The target was (R)-specific enoyl-CoA hydratase.

Target sequence: MNALNGYDYEDLQLGMTASFAKTITEADIELFAAASGDTNAVHLDEDFAKTTPFGGRIAHGMLTASVISAALANRLPGPGTIYLSQNVRFKAPVRPGETVQVTVTVTGLHPEKQRVALSTVGKVQDRIVVDGDALVMPTSAKPRMR

Starting antibody Fv, numbered sequentially along each chain: VH: QVQLQESGPGLVKPSETLSLTCTVSGFIDSYYNYHWVRQAPGKGLEWLGVISYSGITEYNTPFTSRLTISVDTSKNQFSLKLSSVTAADTAVYYCARGRKLVFRHWGQGTLVTVSS VL: EIVLTQSPDFQSVTPKEKVTITCRASQSVEFRLHWYQQKPDQSPKLLIKHVSQLHSGIPSRFSGSGSGTDFTLTINSLEAEDAATYYCQQTESDPVTFGQGTKLEIK

Predicted complex (target, then binder):
């Protein structure tokens, strides 16, 4: 996505939707562990992970949720959006090699401060792995008045 | 009312560099992005590339090796250079501006003919 | 890159009639589809942005609809001044691309 693209607040309508998909690789999990400091063996050590109820390595829940951020920042509203808040529920694990597809949908438009509420749902195939709601502030098409 | 005006030579020899300037009657500012679009005679529109107020560029893939877009905010101008031209580069060249890659304002266009 | 295919390439139309022009994208462009009008010997002019949002100053006889891959520009009660070539544009994916154009002429 070109950094010069995106939607202004004035371009958005209720029910507008976009999707973004990311395949979570073993390399992604290792990079996330390094960046976040979350080195729990359930994410990094297959022999250990096999002894847990998961039966094998799983991605960090927060790595899965991070795909929501990509959908908002890359797609809808896109570049220039300020991420204000996000709630999440983790519904199911994501395993190395699985593709998380996030769908975001405009659920509220708040003109006073030009804030936008979106539902945010991540799936692997038909399985919901994460869901929640976001509040963001996109760019504006109106010239600033002093 | 904002006006954009293309200027430059209307005839360029093959293998040489096509050079155009767009002058903006207002200011070049951070709310718009600035584009070049061309139209070969009898053909459709082809986007060449974009530049921001701060000089961030993106070029359409076939042109990445030949195209340079630049901006001079002190002169309210942005420019196009297309190197190694052939007859296939004969077109009307438009400058344009808008937000979020949507072209709100267009220049009147200038025909550039590439002929030996 | 995303290819936009317009239909028809050319249409001879009668004033006062409803005209429909379609644009089909090779992959989803969601809501990042825009329409331009180019009258003979003139620069293009923005008509509609983000599928259905009429640009300032554009007559209400113009409307747009669709989503994803299939989009329509509609002119209700065509006027003679609407004789022009119409282009769709997508801004979903780099590079920005246009449809091949639809030329309308008055019968």
């Amino acid at each position: 996505m070109n950094a010069l693209n995106g939607y202004d607040y004035e371009d958005l309508q209720l029910g507008m939707t976009a999707s973004f998909a990311k395949t979570i690789t073993e390399a992604d999990i290792e990079l996330f562990a390094a960046a976040s400091g979350d080195t729990n063996a359930v994410h990094l050590d297959e022999d250990f992970a096999k002894t847990t109820p998961f039966g094998g390595r799983i991605a960090h829940g927060m790595l899965t949720a991070s795909v929501i951020s990509a959908a908002l920042a890359n797609r809808l509203p896109g570049p220039g959006t300020i991420y204000l808040s996000q709630n999440v529920r983790f519904k199911a694990p994501v395993r190395p090699g699985e593709t998380v597809q996030v769908t975001v949908t405009v659920t509220g438009l708040h003109p006073e401060k030009q804030r936008v509420a979106l539902s945010t749902v991540g799936k692997v195939q038909d399985r919901i792995v994460v869901d929640g709601d976001a509040l963001v502030m996109p760019t504006s098409a109106k010239p600033r008045m002093r | 009312q904002v006006q954009l005006q293309e200027s430059g030579p209307g005839l360029v020899k093959p293998s040489e560099t096509l050079s155009l300037t767009c002058t903006v009657s207002g200011f070049i500012d951070s709310y718009y992005n600035y584009h070049w679009v061309r139209q070969a005679p009898g053909k459709g529109l082809e986007w060449l590339g974009v530049i921001s107020y701060s000089g961030i560029t993106e070029y359409n893939t076939p042109f990445t090796s030949r195209l340079t877009i630049s901006v001079d905010t002190s002169k309210n101008q942005f420019s196009l250079k297309l190197s190694s031209v052939t007859a296939a580069d004969t077109a009307v060249y438009y400058c344009a501006r808008g937000r979020k890659l949507v072209f709100r304002h267009w220049g009147q266009g200038t025909l550039v003919t590439v002929s030996s | 890159e995303i290819v936009l295919t317009q239909s028809p390439d050319f249409q001879s139309v009668t004033p006062k009639e409803k005209v429909t022009i379609t644009c089909r994208a090779s992959q989803s462009v969601e809501f990042r589809l825009h329409w331009y009008q180019q009258k003979p010997d003139q620069s293009p002019k923005l008509l509609i942005k983000h599928v259905s949002q009429l640009h300032s100053g554009i007559p209400s006889r113009f409307s747009g609809s669709g989503s994803g891959t299939d989009f329509t520009l509609t002119i209700n009660s065509l006027e003679a001044e609407d004789a022009a070539t119409y282009y769709c544009q997508q801004t979903e994916s780099d590079p920005v691309t246009f449809g091949q154009g639809t030329k309308l002429e008055i019968k």

All structures and binding effects described here were predicted by a model, not measured in experiments.

## Round 1: light Thr91

Arginine in place of light Thr91, in CDR-L3, left predicted binding about the same. The threonine had hydrogen-bonded through its backbone to target Asn5, while the longer arginine bonded to the backbone of target Leu4, Asn5 and Gly6. Losses elsewhere may have offset that gain, including the salt bridge between light Lys49 and target Asp11. The starting design remained the baseline.

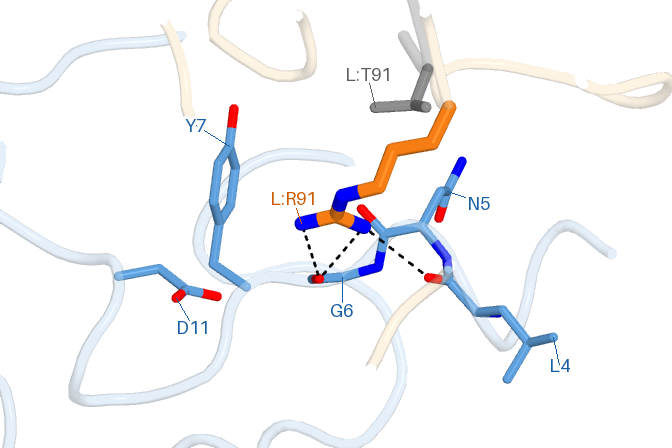
Arginine in place of light Thr91, with the old side chain gray, the new one orange, and target residues including Leu4, Asn5 and Gly6 blue. These views use one predicted model apiece and draw its polar contacts as dashes; a bond that most other predictions lack is treated as absent in the text.

## Round 2: light Arg32 and Glu92

With glutamine in place of light Arg32 and aspartate in place of light Glu92, the design was more likely to bind, by the model. In CDR-L1, the arginine had rested against target Tyr7 and hydrogen-bonded to the backbone of target Arg75. Glutamine kept the tyrosine contact and bonded to the backbone of target Gly6 instead. In CDR-L3, aspartate preserved the salt bridge to target Arg75 and added a bond from its own backbone to target Asn5.

Removing a positive charge near the target's arginine may have helped, although neither change was tested alone. Both entered the baseline.

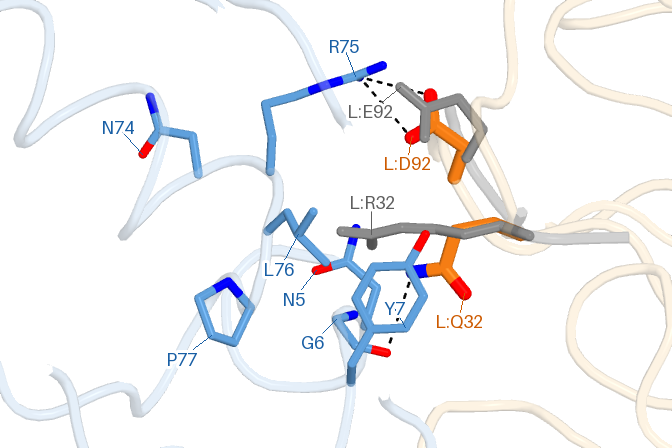
Glutamine in place of light Arg32 and aspartate in place of light Glu92, near target Asn5, Gly6, Tyr7 and Arg75.

## Round 3: heavy Tyr31 and Leu101

Phenylalanine in place of heavy Tyr31, together with valine in place of heavy Leu101, was predicted to diminish binding sharply. Lacking tyrosine's hydroxyl, the CDR-H1 ring still touched target Ala141 but lost the hydrogen bond to its backbone. In CDR-H3, leucine had covered target Leu4 and Asn5, whereas the shorter valine reached only Leu4. Either loss could have mattered, and the pair was dropped.

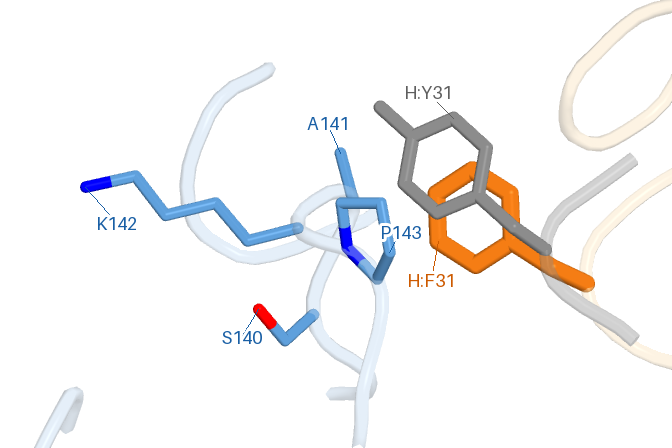
Phenylalanine in place of heavy Tyr31, beside target Ser140 through Pro143.

## Round 4: heavy Tyr31 and Arg99

Pairing phenylalanine in place of heavy Tyr31 with serine in place of heavy Arg99 made the design far less likely to bind, by the model. In the baseline, this CDR-H3 arginine formed a salt bridge with target Asp8, bonded to the backbone of target Ser140 and leaned on target Ala141. The variant could not be placed reliably on the target, so its contacts were unknown, but a small, neutral serine could not have supplied that salt bridge. The baseline stood.

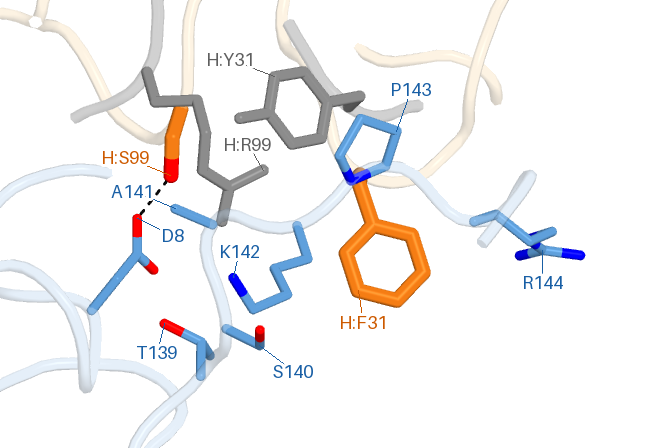
Phenylalanine in place of heavy Tyr31 and serine in place of heavy Arg99, with target Asp8 and Thr139 through Arg144.

## Round 5: heavy Arg99 and light Asp92

Glutamine in place of heavy Arg99 and asparagine in place of light Asp92 were predicted to diminish binding. Glutamine hydrogen-bonded to the backbone of target Ala141, and asparagine only grazed target Asn5. The salt bridges to target Asp8 and Arg75 both disappeared, suggesting that neutral amides were poor substitutes for one or both charges. Neither change was kept.

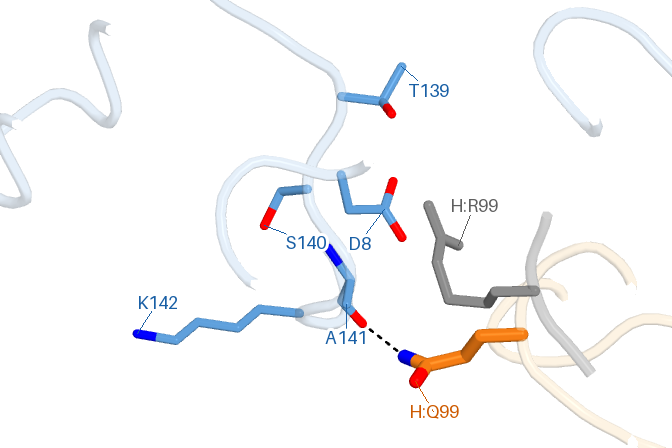
Glutamine in place of heavy Arg99, near target Asp8, Ser140 and Ala141.

## Round 6: heavy Tyr31 and Asn33

With tryptophan in place of heavy Tyr31 and aspartate in place of heavy Asn33, the design was about as likely to bind as the baseline, by the model. The larger ring spread from target Ala141 across Ser140 through Pro143, and aspartate settled against target Leu4, which asparagine had only brushed. Meanwhile, heavy Arg99 lost its contact with target Ala141. A broader CDR-H1 footprint brought no net benefit, and the baseline stayed.

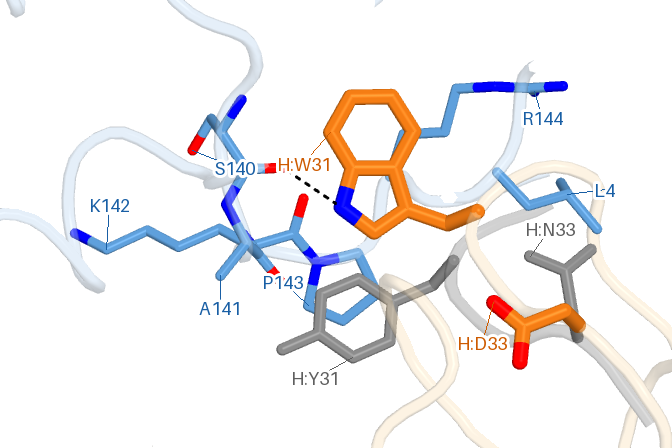
Tryptophan in place of heavy Tyr31 and aspartate in place of heavy Asn33, with target Leu4 and Ser140 through Arg144.

## Round 7: heavy Val50 and light Gln32

Phenylalanine in place of heavy Val50, combined with tyrosine in place of light Gln32, was predicted to diminish binding greatly. The CDR-H2 valine had sat against target Leu4, and the glutamine against target Gly6 and Tyr7. No dependable arrangement emerged for the new complex. The rings may have crowded sites suited to smaller residues, and both were discarded.

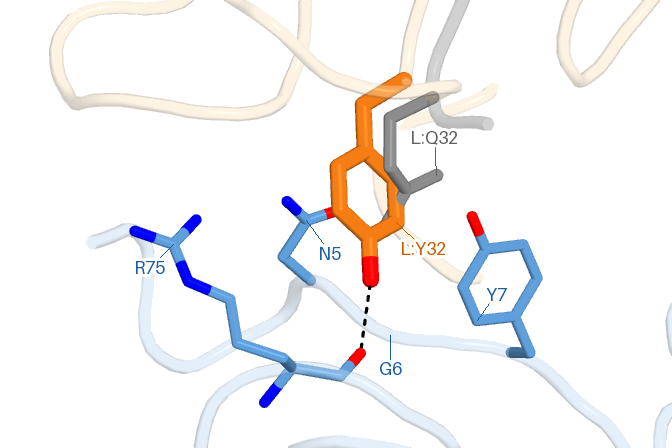
Tyrosine in place of light Gln32, with target Asn5, Gly6, Tyr7 and Arg75.

## Round 8: heavy Tyr53

Serine in place of heavy Tyr53 made little difference to predicted binding. Neither residue at this CDR-H2 position touched the target consistently, which probably explained why the ring was dispensable. Light Asp94 lost a contact with target Met1 at no apparent cost. The baseline kept its tyrosine.

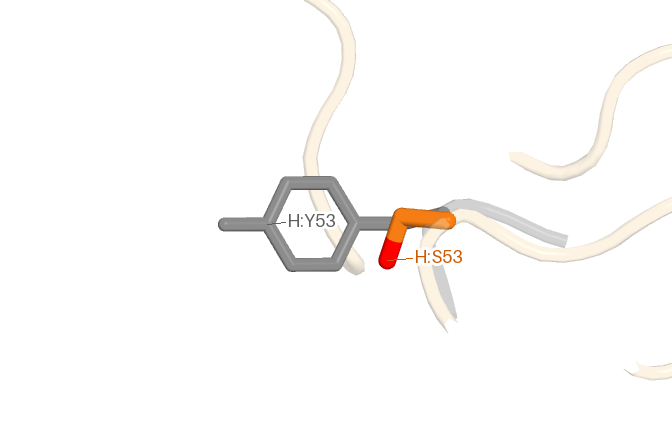
Serine in place of heavy Tyr53, with no target residue close enough to draw.

## Round 9: light Gln32 and Asp92

Phenylalanine in place of light Gln32 and tryptophan in place of light Asp92 left the design much less likely to bind, by the model. Phenylalanine lay along target Asn5, Gly6 and Tyr7 but could not reproduce glutamine's hydrogen bond. Tryptophan rested on target Arg75 without the charge needed for a salt bridge. This patch appeared to favor polar partners over aromatic bulk, and the pair was set aside.

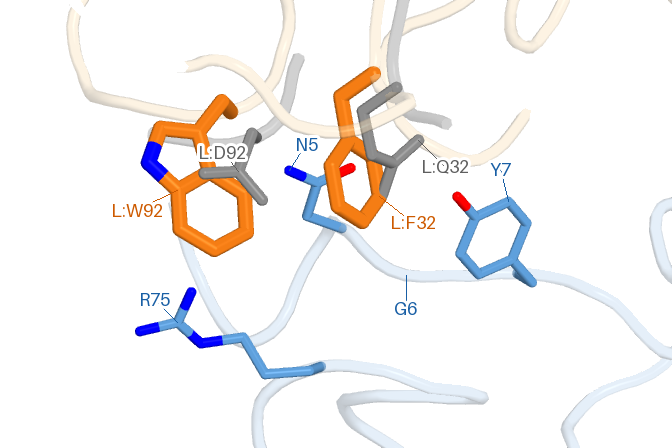
Phenylalanine in place of light Gln32 and tryptophan in place of light Asp92, beside target Asn5, Gly6, Tyr7 and Arg75.

## Round 10: heavy Phe103

Leucine in place of heavy Phe103 was predicted to boost binding. Neither side chain made lasting contact with the target, so the contacts did not explain the gain. A smaller hydrophobic residue might have altered how CDR-H3 sat. The leucine joined the baseline.

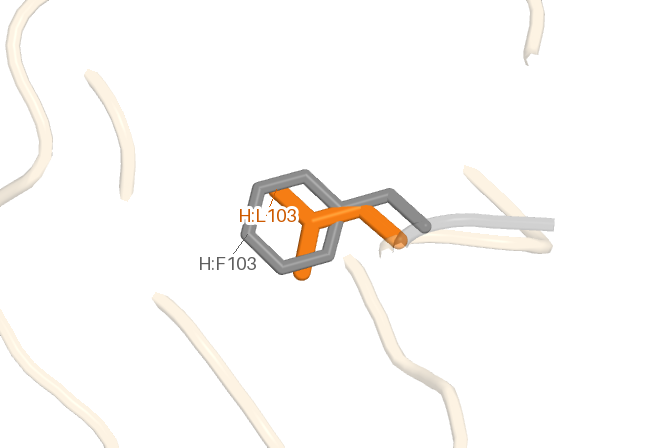
Leucine in place of heavy Phe103, with no target residue near enough to show.

## Round 11: heavy Val50

Tyrosine in place of heavy Val50 made the design less likely to bind, by the model. Both residues touched target Leu4, but with tyrosine present, heavy Arg99 lost its contact with target Ala141. The ring found no new partner, suggesting that compact valine fitted this hydrophobic spot better. Valine was retained.

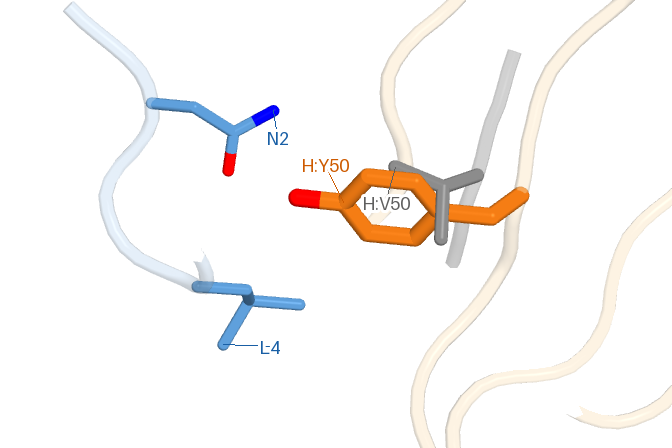
Tyrosine in place of heavy Val50, near target Asn2 and Leu4.

## Round 12: heavy Asn33 and Arg99

Phenylalanine in place of heavy Asn33 and leucine in place of heavy Arg99 were predicted to diminish binding steeply. Phenylalanine touched target Leu4, as asparagine had. Leucine kept the contact with target Ala141 but gave up the salt bridge to target Asp8 and the bond to target Ser140. Neighboring heavy Lys100 paired with that aspartate instead, apparently without making up the loss. The baseline was unchanged.

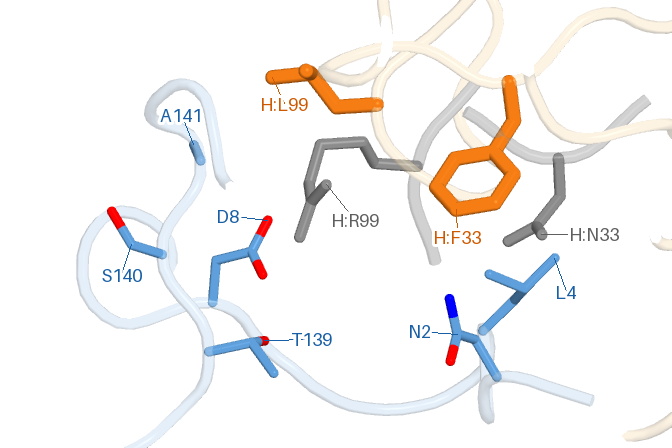
Leucine in place of heavy Arg99 and phenylalanine in place of heavy Asn33, with target Leu4, Asp8, Ser140 and Ala141.

## Round 13: heavy Leu101 and light Gln32

With proline in place of heavy Leu101 and methionine in place of light Gln32, the design was far less likely to bind, by the model. Leucine had covered target Leu4 and Asn5, and glutamine had bonded to target Gly6, but the variant's position was too uncertain to read new contacts. Proline may have distorted CDR-H3, and methionine lacked glutamine's hydrogen-bonding amide. Neither was carried forward.

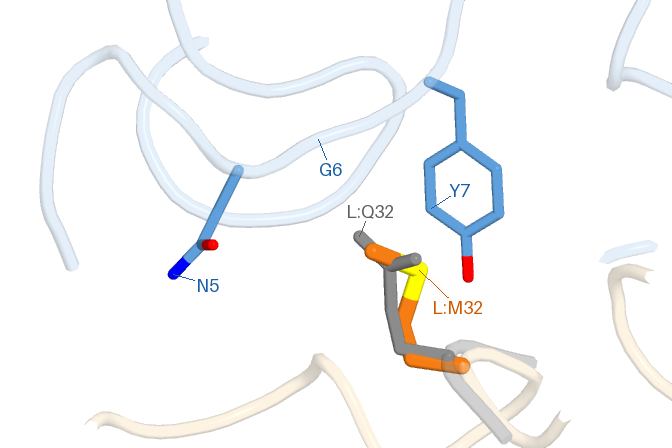
Methionine in place of light Gln32, with target Asn5, Gly6 and Tyr7.

## Round 14: heavy Arg104 and light Pro95

Tyrosine in place of heavy Arg104 and valine in place of light Pro95 were together predicted to boost binding. These positions, in CDR-H3 and CDR-L3, had no persistent target contact before or after. However, light Asp94 gained hydrogen bonds to target Asn2 and Ala3, and heavy Lys100 bonded to the backbone of target Asn5. Some contacts lapsed, including the salt bridge from light Lys49 to target Asp11.

Replacing the rigid proline may have let the adjacent aspartate settle against the target's N-terminal stretch, though the two changes could not be credited separately. Both became part of the baseline.

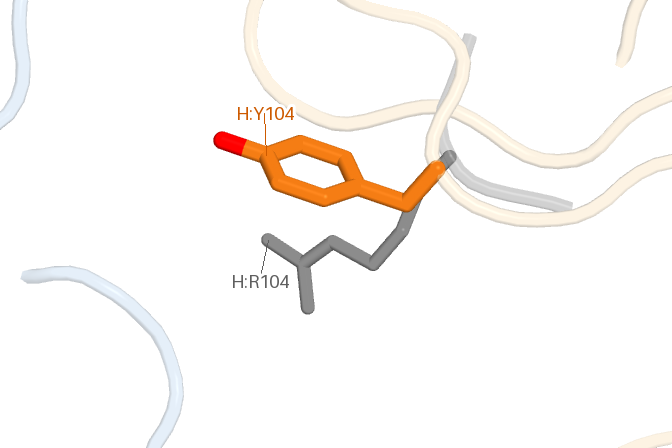
Tyrosine in place of heavy Arg104, with the target too distant to be drawn.

## Round 15: heavy Lys100 and light Ser93

Leucine in place of heavy Lys100, along with arginine in place of light Ser93, made the design much less likely to bind, by the model. Lysine had hydrogen-bonded to target Thr139 and the backbone of target Asn5 and Pro79, whereas nonpolar leucine merely rested on target Tyr7. In CDR-L3, serine had skimmed target Asn2 and Asn5, and its replacement brought a positive charge close to target Arg75. Lost bonds and repulsion were both plausible causes, and the pair was dropped.

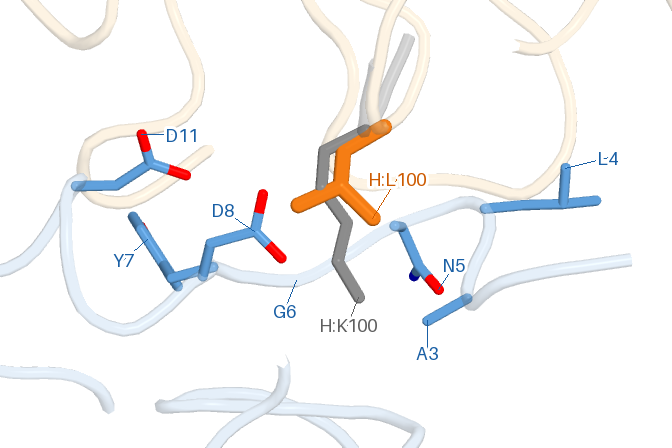
Leucine in place of heavy Lys100, near target Ala3 through Asp8.

## Round 16: heavy Arg99

On its own, serine in place of heavy Arg99 was predicted to diminish binding severely. The salt bridge with target Asp8 became a hydrogen bond, and light Asp94 lost bonds to target Asn2, Ala3 and Leu4. Because this change stood alone, it was the clearest sign that the site favored arginine's charge and reach over a small polar group. Arginine stayed in the baseline.

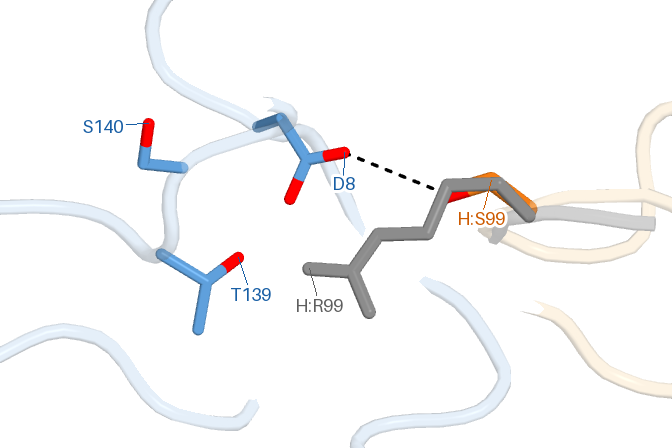
Serine in place of heavy Arg99, beside target Asp8, Thr139 and Ser140.

## Round 17: heavy Phe27 and Arg99

Tyrosine in place of heavy Phe27 and valine in place of heavy Arg99 left the design far less likely to bind, by the model. Neither ring at the CDR-H1 position engaged the target steadily, and valine scarcely reached target Asp8, arginine's former partner. Heavy Lys100 again took over the salt bridge, this time losing its bond to target Pro79. Given round 16, the missing arginine was the likelier cause, and neither change was kept.

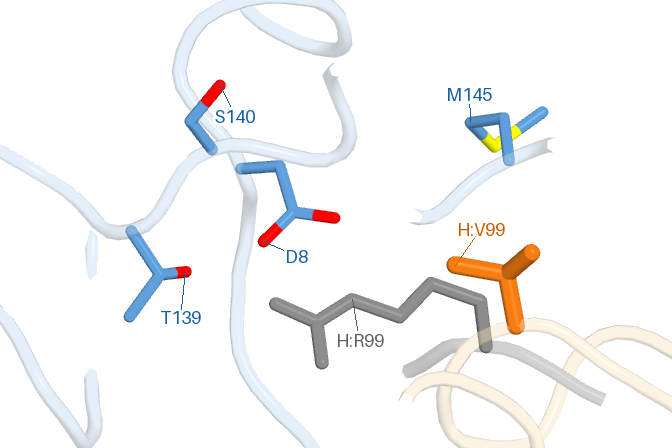
Valine in place of heavy Arg99, with target Asp8, Thr139, Ser140 and Met145.

## The resulting design and its lessons

The best design was the baseline set in round 14, which was far more likely to bind than the starting antibody, by the model. It carried heavy Leu103 and Tyr104 with light Gln32, Asp92 and Val95, and its interface was predicted with confidence.

Final sequence: VH: QVQLQESGPGLVKPSETLSLTCTVSGFIDSYYNYHWVRQAPGKGLEWLGVISYSGITEYNTPFTSRLTISVDTSKNQFSLKLSSVTAADTAVYYCARGRKLVLYHWGQGTLVTVSS VL: EIVLTQSPDFQSVTPKEKVTITCRASQSVEFQLHWYQQKPDQSPKLLIKHVSQLHSGIPSRFSGSGSGTDFTLTINSLEAEDAATYYCQQTDSDVVTFGQGTKLEIK

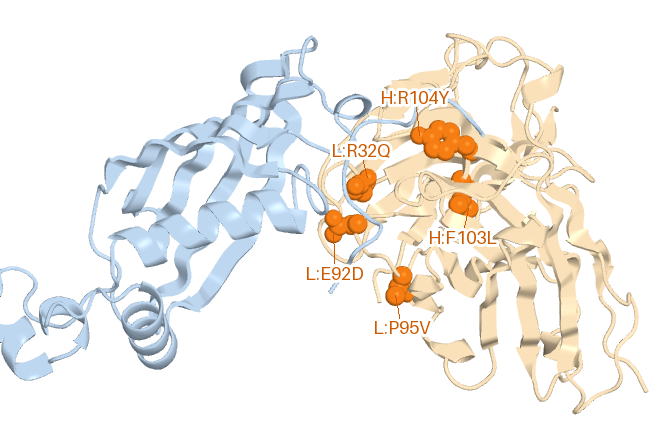
The whole final complex, with the target pale blue, the binder pale orange and the side chains that differ from the start as orange spheres.

The predictions favored a largely polar grip on the target's stretch from Asn2 to Asp8, supported by complementary charges. On the heavy chain, that meant Arg99 facing target Asp8, with Lys100 supplying hydrogen bonds beside it. On the light chain, it meant Glu30 and Asp92 facing target Arg75, and Gln32 and Asp94 bonding to the target's backbone. Aliphatic heavy Val50 and Leu101 covered target Leu4, while the rings of light Phe31 and His50 met target Tyr7.

The predictions weighed most clearly against replacing heavy Arg99 with a neutral residue, and also against an aromatic ring at heavy position 50. Evidence from paired changes further discouraged aromatic or nonpolar residues at light 32, a neutral residue at light 92, a positive charge at light 93, and replacing heavy Lys100 or Leu101. Extra contact alone did not ensure better predicted binding. The favored route preserved the charge pairs and adjusted nearby CDR-H3 and CDR-L3 positions, including ones that did not themselves hold the target.